Binding an acidic, partly hydrophobic site on a nucleotidyl transferase domain

Carboxylates are costly to bury without a partner, whereas aliphatic side chains favor being shielded from water. A binder must accommodate both at this site on a polymerase nucleotidyl transferase domain-containing protein from Thermococcaceae. Every structure and binding outcome described here was computed, not measured.

Target: MKEKALEVFLKRIKEKFGDEVQEIIVFGSYARGESEEESDIDVMIVGNVPLEDVIDISTEVLLEYGELISPIIISPEEFRRRNDSFIQTIKEEGIRV

Starting 75-residue minibinder: QIDLEAVRTNGPSATAEKDGYRFRLKESQLPEYRFRLVAYREGGSKPLGVRYFSDSLTQDDIEEAIDEMIEEAEQ

Predicted structure:
Amino acid sequence: MKEKALEVFLKRIKEKFGDEVQEIIVFGSYARGESEEESDIDVMIVGNVPLEDVIDISTEVLLEYGELISPIIISPEEFRRRNDSFIQTIKEEGIRV
Amino acid sequence: QIDLEAVRTNGPSATAEKDGYRFRLKESQLPEYRFRLVAYREGGSKPLGVRYFSDSLTQDDIEEAIDEMIEEAEQ
């Protein structure tokens, strides 16, 4: 169920924003194979897109599939420049989708 | 019902039940939306709804959101 929910989320994000999204990276427990039934799917969107539109899509997916996708958004410029441990973990261990 | 101050100071979450539903408030990872409220059926593990709130969240906002999510689930 989580895999289908994620697939639909990604499709709708890409359909709505196209090239405004540079990449989408799954991280956290789902990416580590440690996901439990109540776990969120943590997703980073690298792009300059409106947070509220992304939240709307995640809410649609929740209502349709019962899975909570927890998005965060970072600009491509900020993603390239940040070197903190969180960003480094995403760059090294995240799953590009 | 929801202990908002516990979430603000001690975390990690606070819960309440109403009308056959369970609600959990916790901090989110979004800087713009400090709080996230998720609804479940009592005894269930699948979320039924979600609301995001800024740091200005009040107890009245929580109760209104709970009532809205119950109404949505009853449809």

The target presented an acidic stretch (E37, E38, D40, D42), a hydrophobic helix face (L51, I55, L62), and a loop around G66 leading into the strand bearing I72. Each variant was made from the parent, the best binder so far.

The first variant combined the loop edits L30F and E32D. Binder L30 had rested against target L51, I55 and I72, and E32 against L51. Predicted affinity was lower, and no reliable pose emerged. Phenylalanine may have fitted this patch poorly, though the shorter acid could also have mattered.

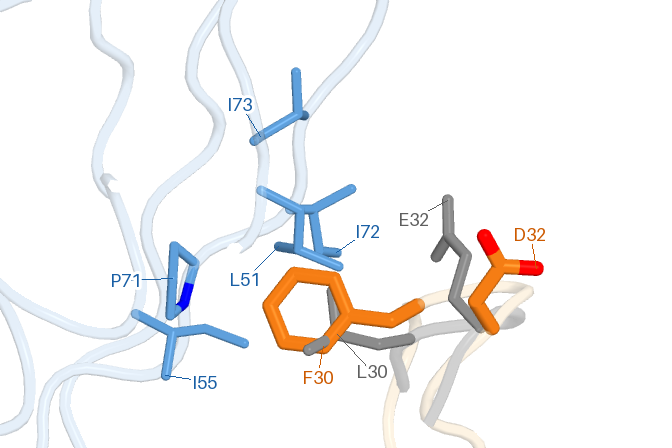
L30F and E32D, with old side chains gray, new ones orange, and target residues including L51, I55 and I72 blue. Throughout, dashed lines are the polar contacts of just the one model drawn; some don't hold up in repeat predictions, and the text doesn't count them.

Y33Q replaced a loop tyrosine that touched target L51 and I55 and hydrogen-bonded to E52, while L48M changed a strand residue grazing L62 and L63. The modelled interface deteriorated. Q33 reached target L51, I72 and the I73 backbone but left I55, and binder L30 lost L51, suggesting poorer coverage of the helix.

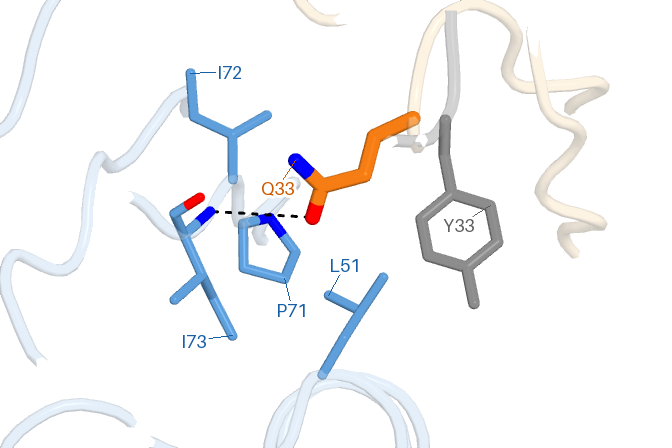
Y33Q near target L51, I72 and I73, with the old binder superimposed on the new pose.

Q29S, Y33P and R36Y came together. Besides that tyrosine, they replaced a loop glutamine bonded to target D42 and a strand arginine paired with D40. The calculation strongly disfavored them and gave no dependable placement, perhaps because several anchors went at once.

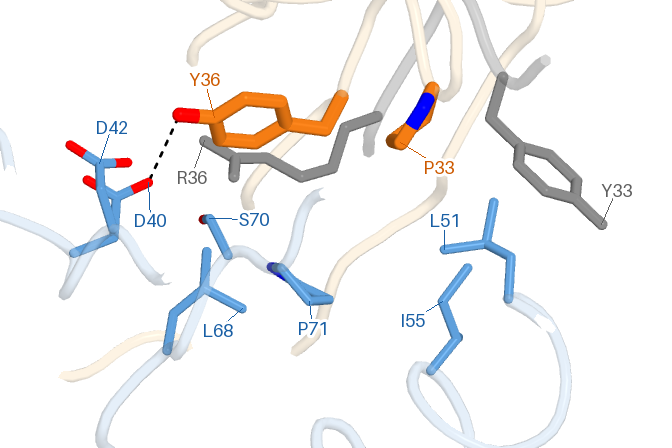
R36Y and Y33P with target D40, L51, I55 and S70.

The strand edits R22N and V50F altered residues that had salt-bridged target E38 and leaned on L62, respectively. Predicted affinity was much lower, with the pose uncertain. Lost charge pairing and crowding against the helix were both plausible causes.

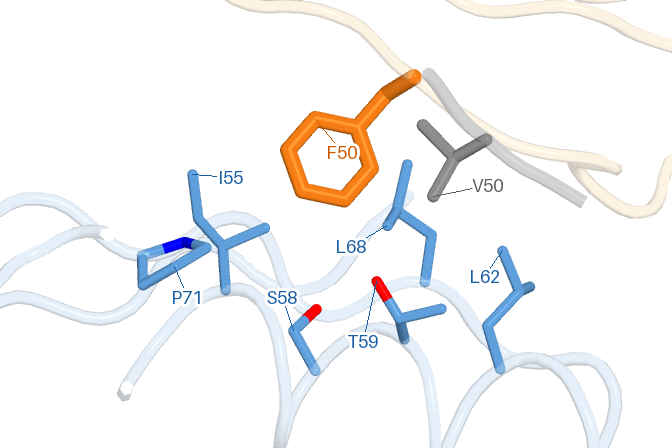
V50F beside target I55, T59 and L62.

Q29R and P47K changed two loops, where Q29 had contacted target D42 and I72, and P47 had lain against L62, G66 and E67. The modelled interface improved greatly, and both edits were kept. R29 paired with target D42 and touched F27 and I72. K47 lay along target L62 and L68 and hydrogen-bonded to the backbones of E38 and G66. Long cationic side chains probably suited this mixed surface, and lysine has the backbone NH that proline lacks, although the edits' shares were not separated.

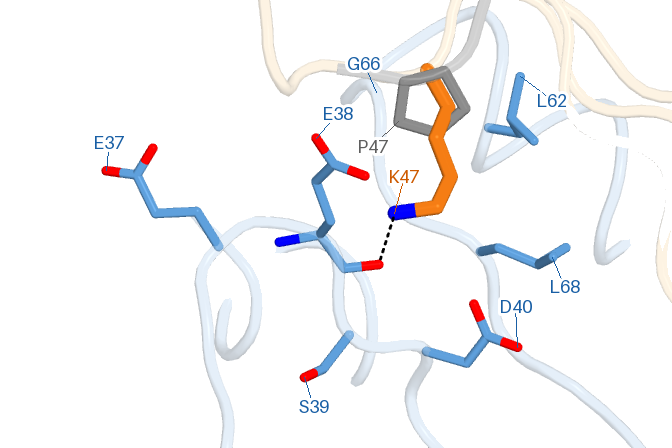
P47K among target E38, L62, G66 and L68.

L30W, E32V and V50M replaced the loop pair over target L51 and the strand valine on T59 and L62. The predicted effect was strongly negative, leaving no trustworthy pose. As with L30F, an aromatic ring may have been too bulky, but neither was tested alone.

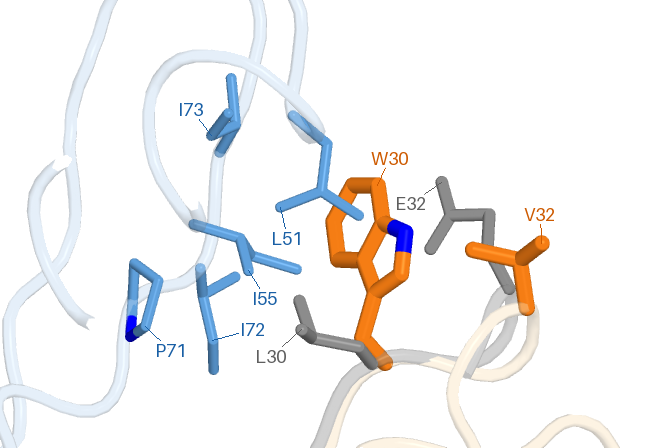
L30W and E32V near target L51, I55 and I72.

R24Y, S45T and K47R changed a strand arginine brushing target E38, a loop serine bonded to E37, and the new lysine. Predicted affinity fell sharply, and no convincing pose remained to explain why. Retaining the charge at binder position 47 was insufficient in this combination.

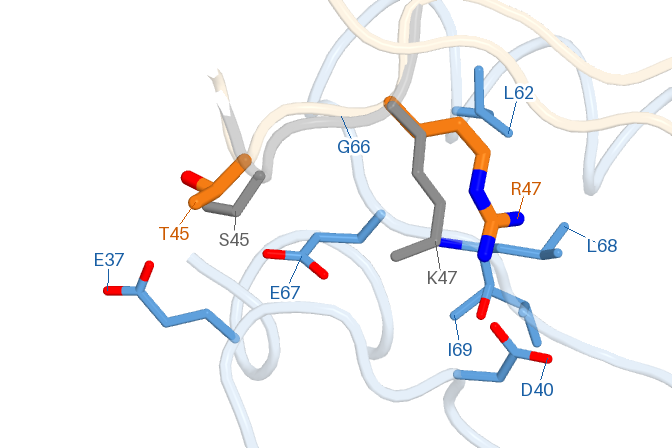
K47R and S45T, overlaid on the parent's pose, near target E37, G66 and L68.

R22K and K47E edited the binder's links to the side chain and backbone of target E38. The pair was heavily disfavored by the calculation, and docking was unresolved. Glutamate would probably be repelled by the surrounding target acids.

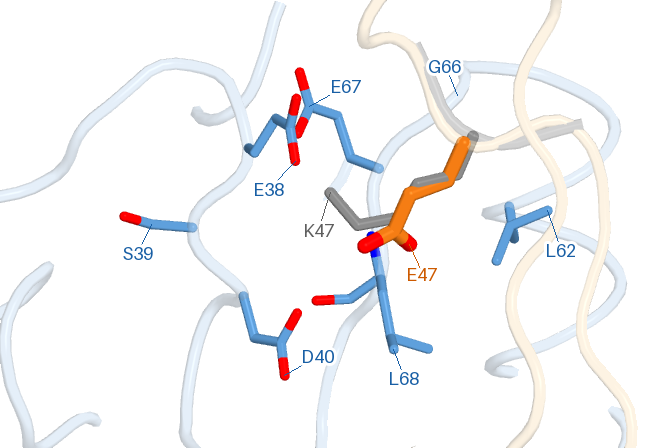
K47E, overlaid on the parent's pose, near target E38, D40 and E67.

S28T and K46R were loop edits. S28 had no consistent partner, and K46 only skimmed target M1, Y65 and G66. Predicted affinity was higher, making this the parent. R46 hydrogen-bonded to the backbones of target E64 and Y65 and settled against Y65 and G66. With T28 still unengaged, the guanidinium probably explained the gain, which came despite losses including the salt bridge from R29 to target D42.

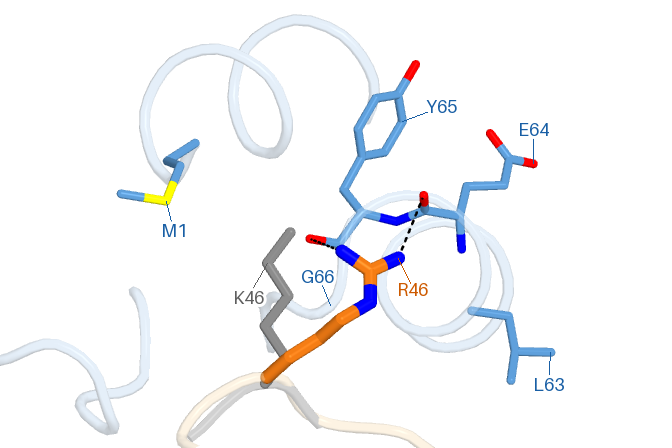
K46R beside target E64, Y65 and G66.

E17V and E27L changed strand residues without steady target contacts, while K47P restored proline where lysine had bridged target E38 and G66. The modelled interface deteriorated markedly. P47 still touched target L62 and G66 but made neither hydrogen bond, supporting a role for those bonds without excluding effects from the strands.

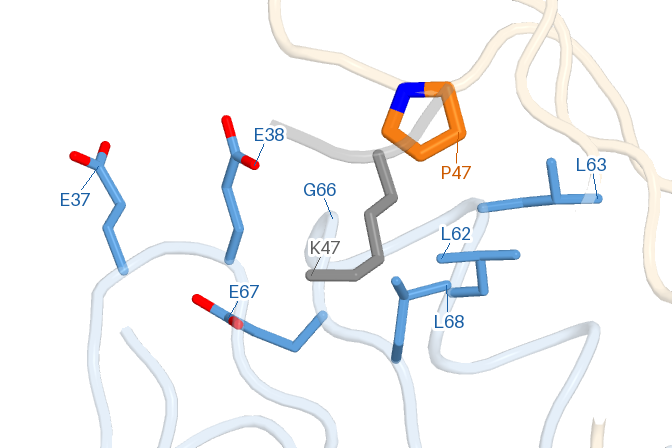
K47P near target E38, L62 and G66.

R22N and R29M replaced one arginine paired with target E38 and another lying on I72 and F86. The predicted effect was negative. M29 preserved that packing while N22 disengaged, pointing to the lost salt bridge or the reduced positive charge.

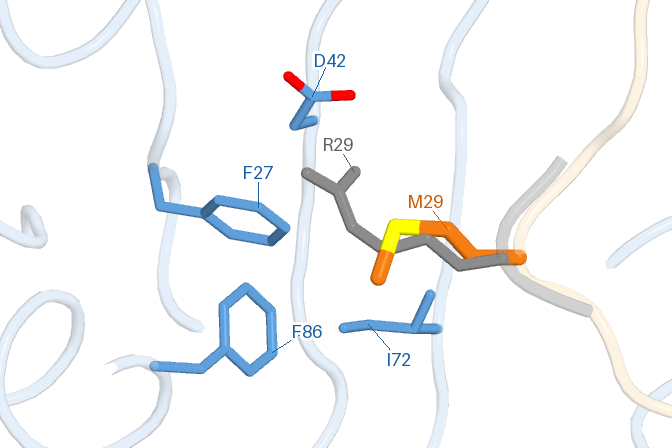
R29M with target D42, I72 and F86.

R24K, E32Q and R36V followed. R24 had grazed target E38, E32 had by now no steady partner, and R36 had engaged D40, L68 and S70. The calculation favored this variant, and all three edits were carried forward. K24 remained peripheral, Q32 touched target L51, and V36 made no lasting contact, while binder K26 took over D40. Removing an acid or relieving crowding among cations may have helped, but no edit was isolated.

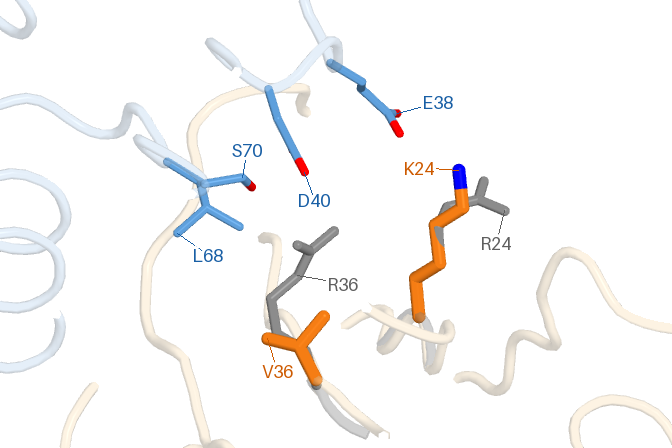
R36V and R24K near target E38, D40, L68 and S70.

G44R, K47H and G49W replaced the bridging lysine and two glycines, one in the loop near target E38 and one in the strand near L62 and L63. Predicted affinity was far lower, with no credible pose. Histidine lacks lysine's reach, and the glycine sites may have had little room.

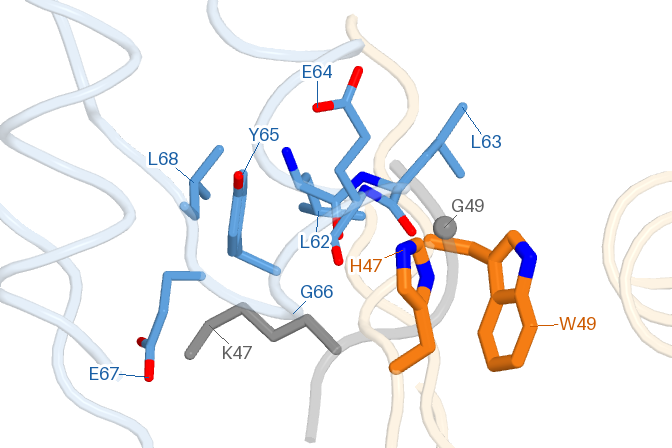
K47H and G49W, overlaid on the parent's pose, near target L62, L63 and G66.

G11P altered a loop residue with no steady target contact, and Y40F a strand tyrosine resting on target E38. The modelled interface deteriorated. F40 kept that contact and binder K24 gained a salt bridge to E38, so the contacts did not explain the decline.

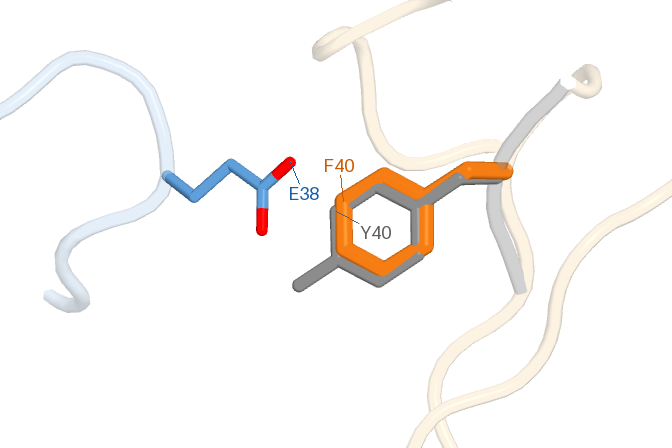
Y40F beside target E38.

R46V and Y52W changed the arginine holding the target E64 and Y65 backbone and a strand tyrosine on I55. This variant was strongly disfavored by the calculation. W52 added contacts with target T59 and L68, but V46 disengaged, the pose shifted, and binder R22 and K26 lost their salt bridges. The new contacts apparently could not compensate.

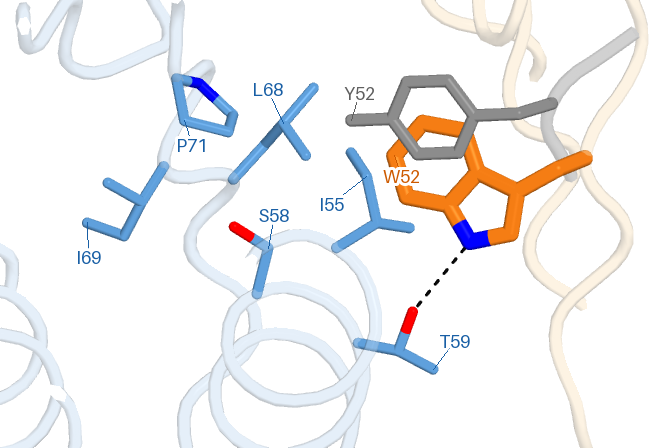
Y52W among target I55, T59 and L68.

S45K and R46W replaced loop neighbors that touched target E37 and the E64 to G66 segment, respectively. The predicted effect was large and negative. K45 still met target E37, and W46 covered M1, Y65 and G66 without arginine's hydrogen bonds. That loss probably hurt, as may the approach of binder K47 to the like-charged target K2.

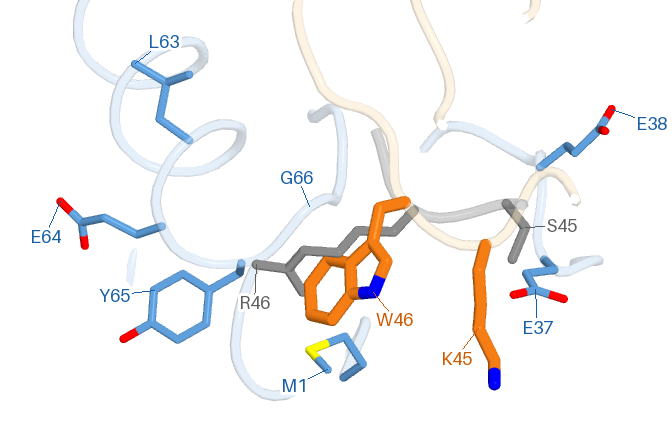
R46W and S45K near target M1, E37, Y65 and G66.

R29S, K47P and L48I changed the arginine then contacting target D42, I72 and F86, the bridging lysine, and the leucine skimming L62 and L63. Predicted affinity dropped steeply. In a shifted pose, S29 hydrogen-bonded to target D42, P47 touched only G66, and I48 had no steady partner. Both short replacements probably surrendered useful packing as well as charge.

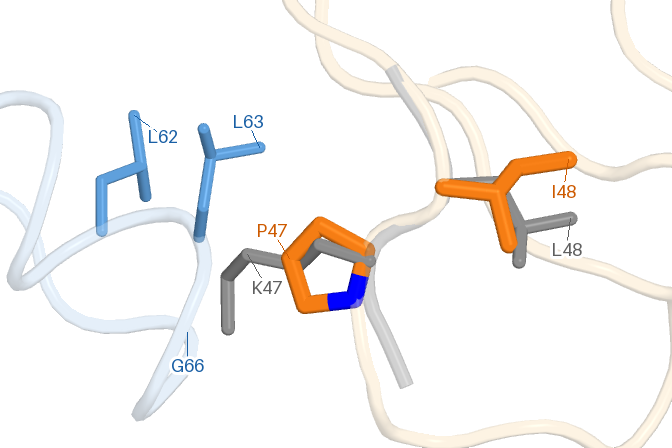
K47P and L48I near target L62, L63 and G66, with the old binder superimposed on the new pose.

R22N and Y52I edited the strand residues contacting target E38 and I55. The calculation strongly disfavored the pair and could not place the binder reliably. Asparagine cannot form a salt bridge, and isoleucine may have fallen short of the helix.

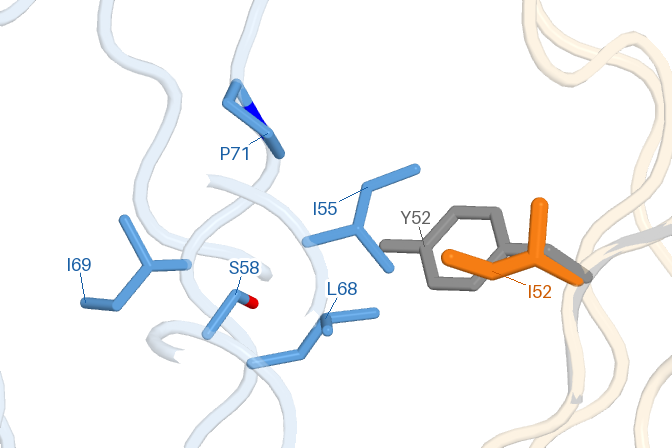
Y52I, overlaid on the parent's pose, near target I55, L68 and P71.

The best design carried R24K, S28T, Q29R, E32Q, R36V, K46R and P47K. Its interface was confidently modelled, and its predicted affinity was far higher than at the start.

Best design: QIDLEAVRTNGPSATAEKDGYRFKLKETRLPQYRFVLVAYREGGSRKLGVRYFSDSLTQDDIEEAIDEMIEEAEQ

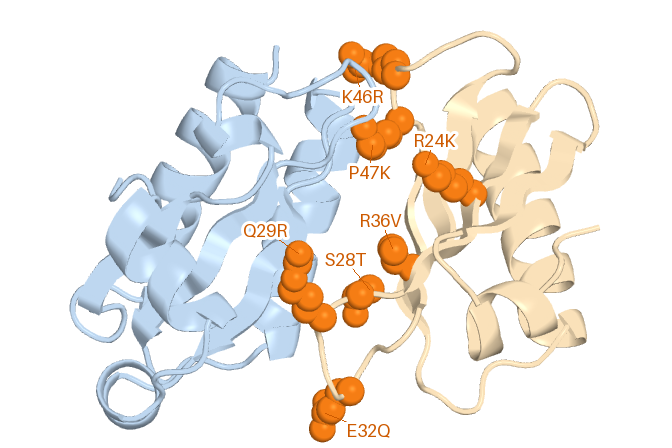
The whole complex, with the target pale blue, the binder pale orange, and side chains differing from the start as orange spheres.

The predictions favored long cationic side chains at particular binder positions: K47 bridging the target E38 and G66 backbones, R46 bonding to the E64 and Y65 backbones, and R22, K26 and R29 pairing with target E38, D40 and D42. Charge was not needed everywhere, since valine was accepted at position 36. Over the target's hydrophobic surface, they favored retaining aliphatic L30 and V50 and aromatic Y33 and Y52. Although edits always came in combination, the calculations argued against enlarging binder positions 30 and 50, exchanging R46 for a hydrophobic residue, shortening R22, or replacing K47, even with arginine.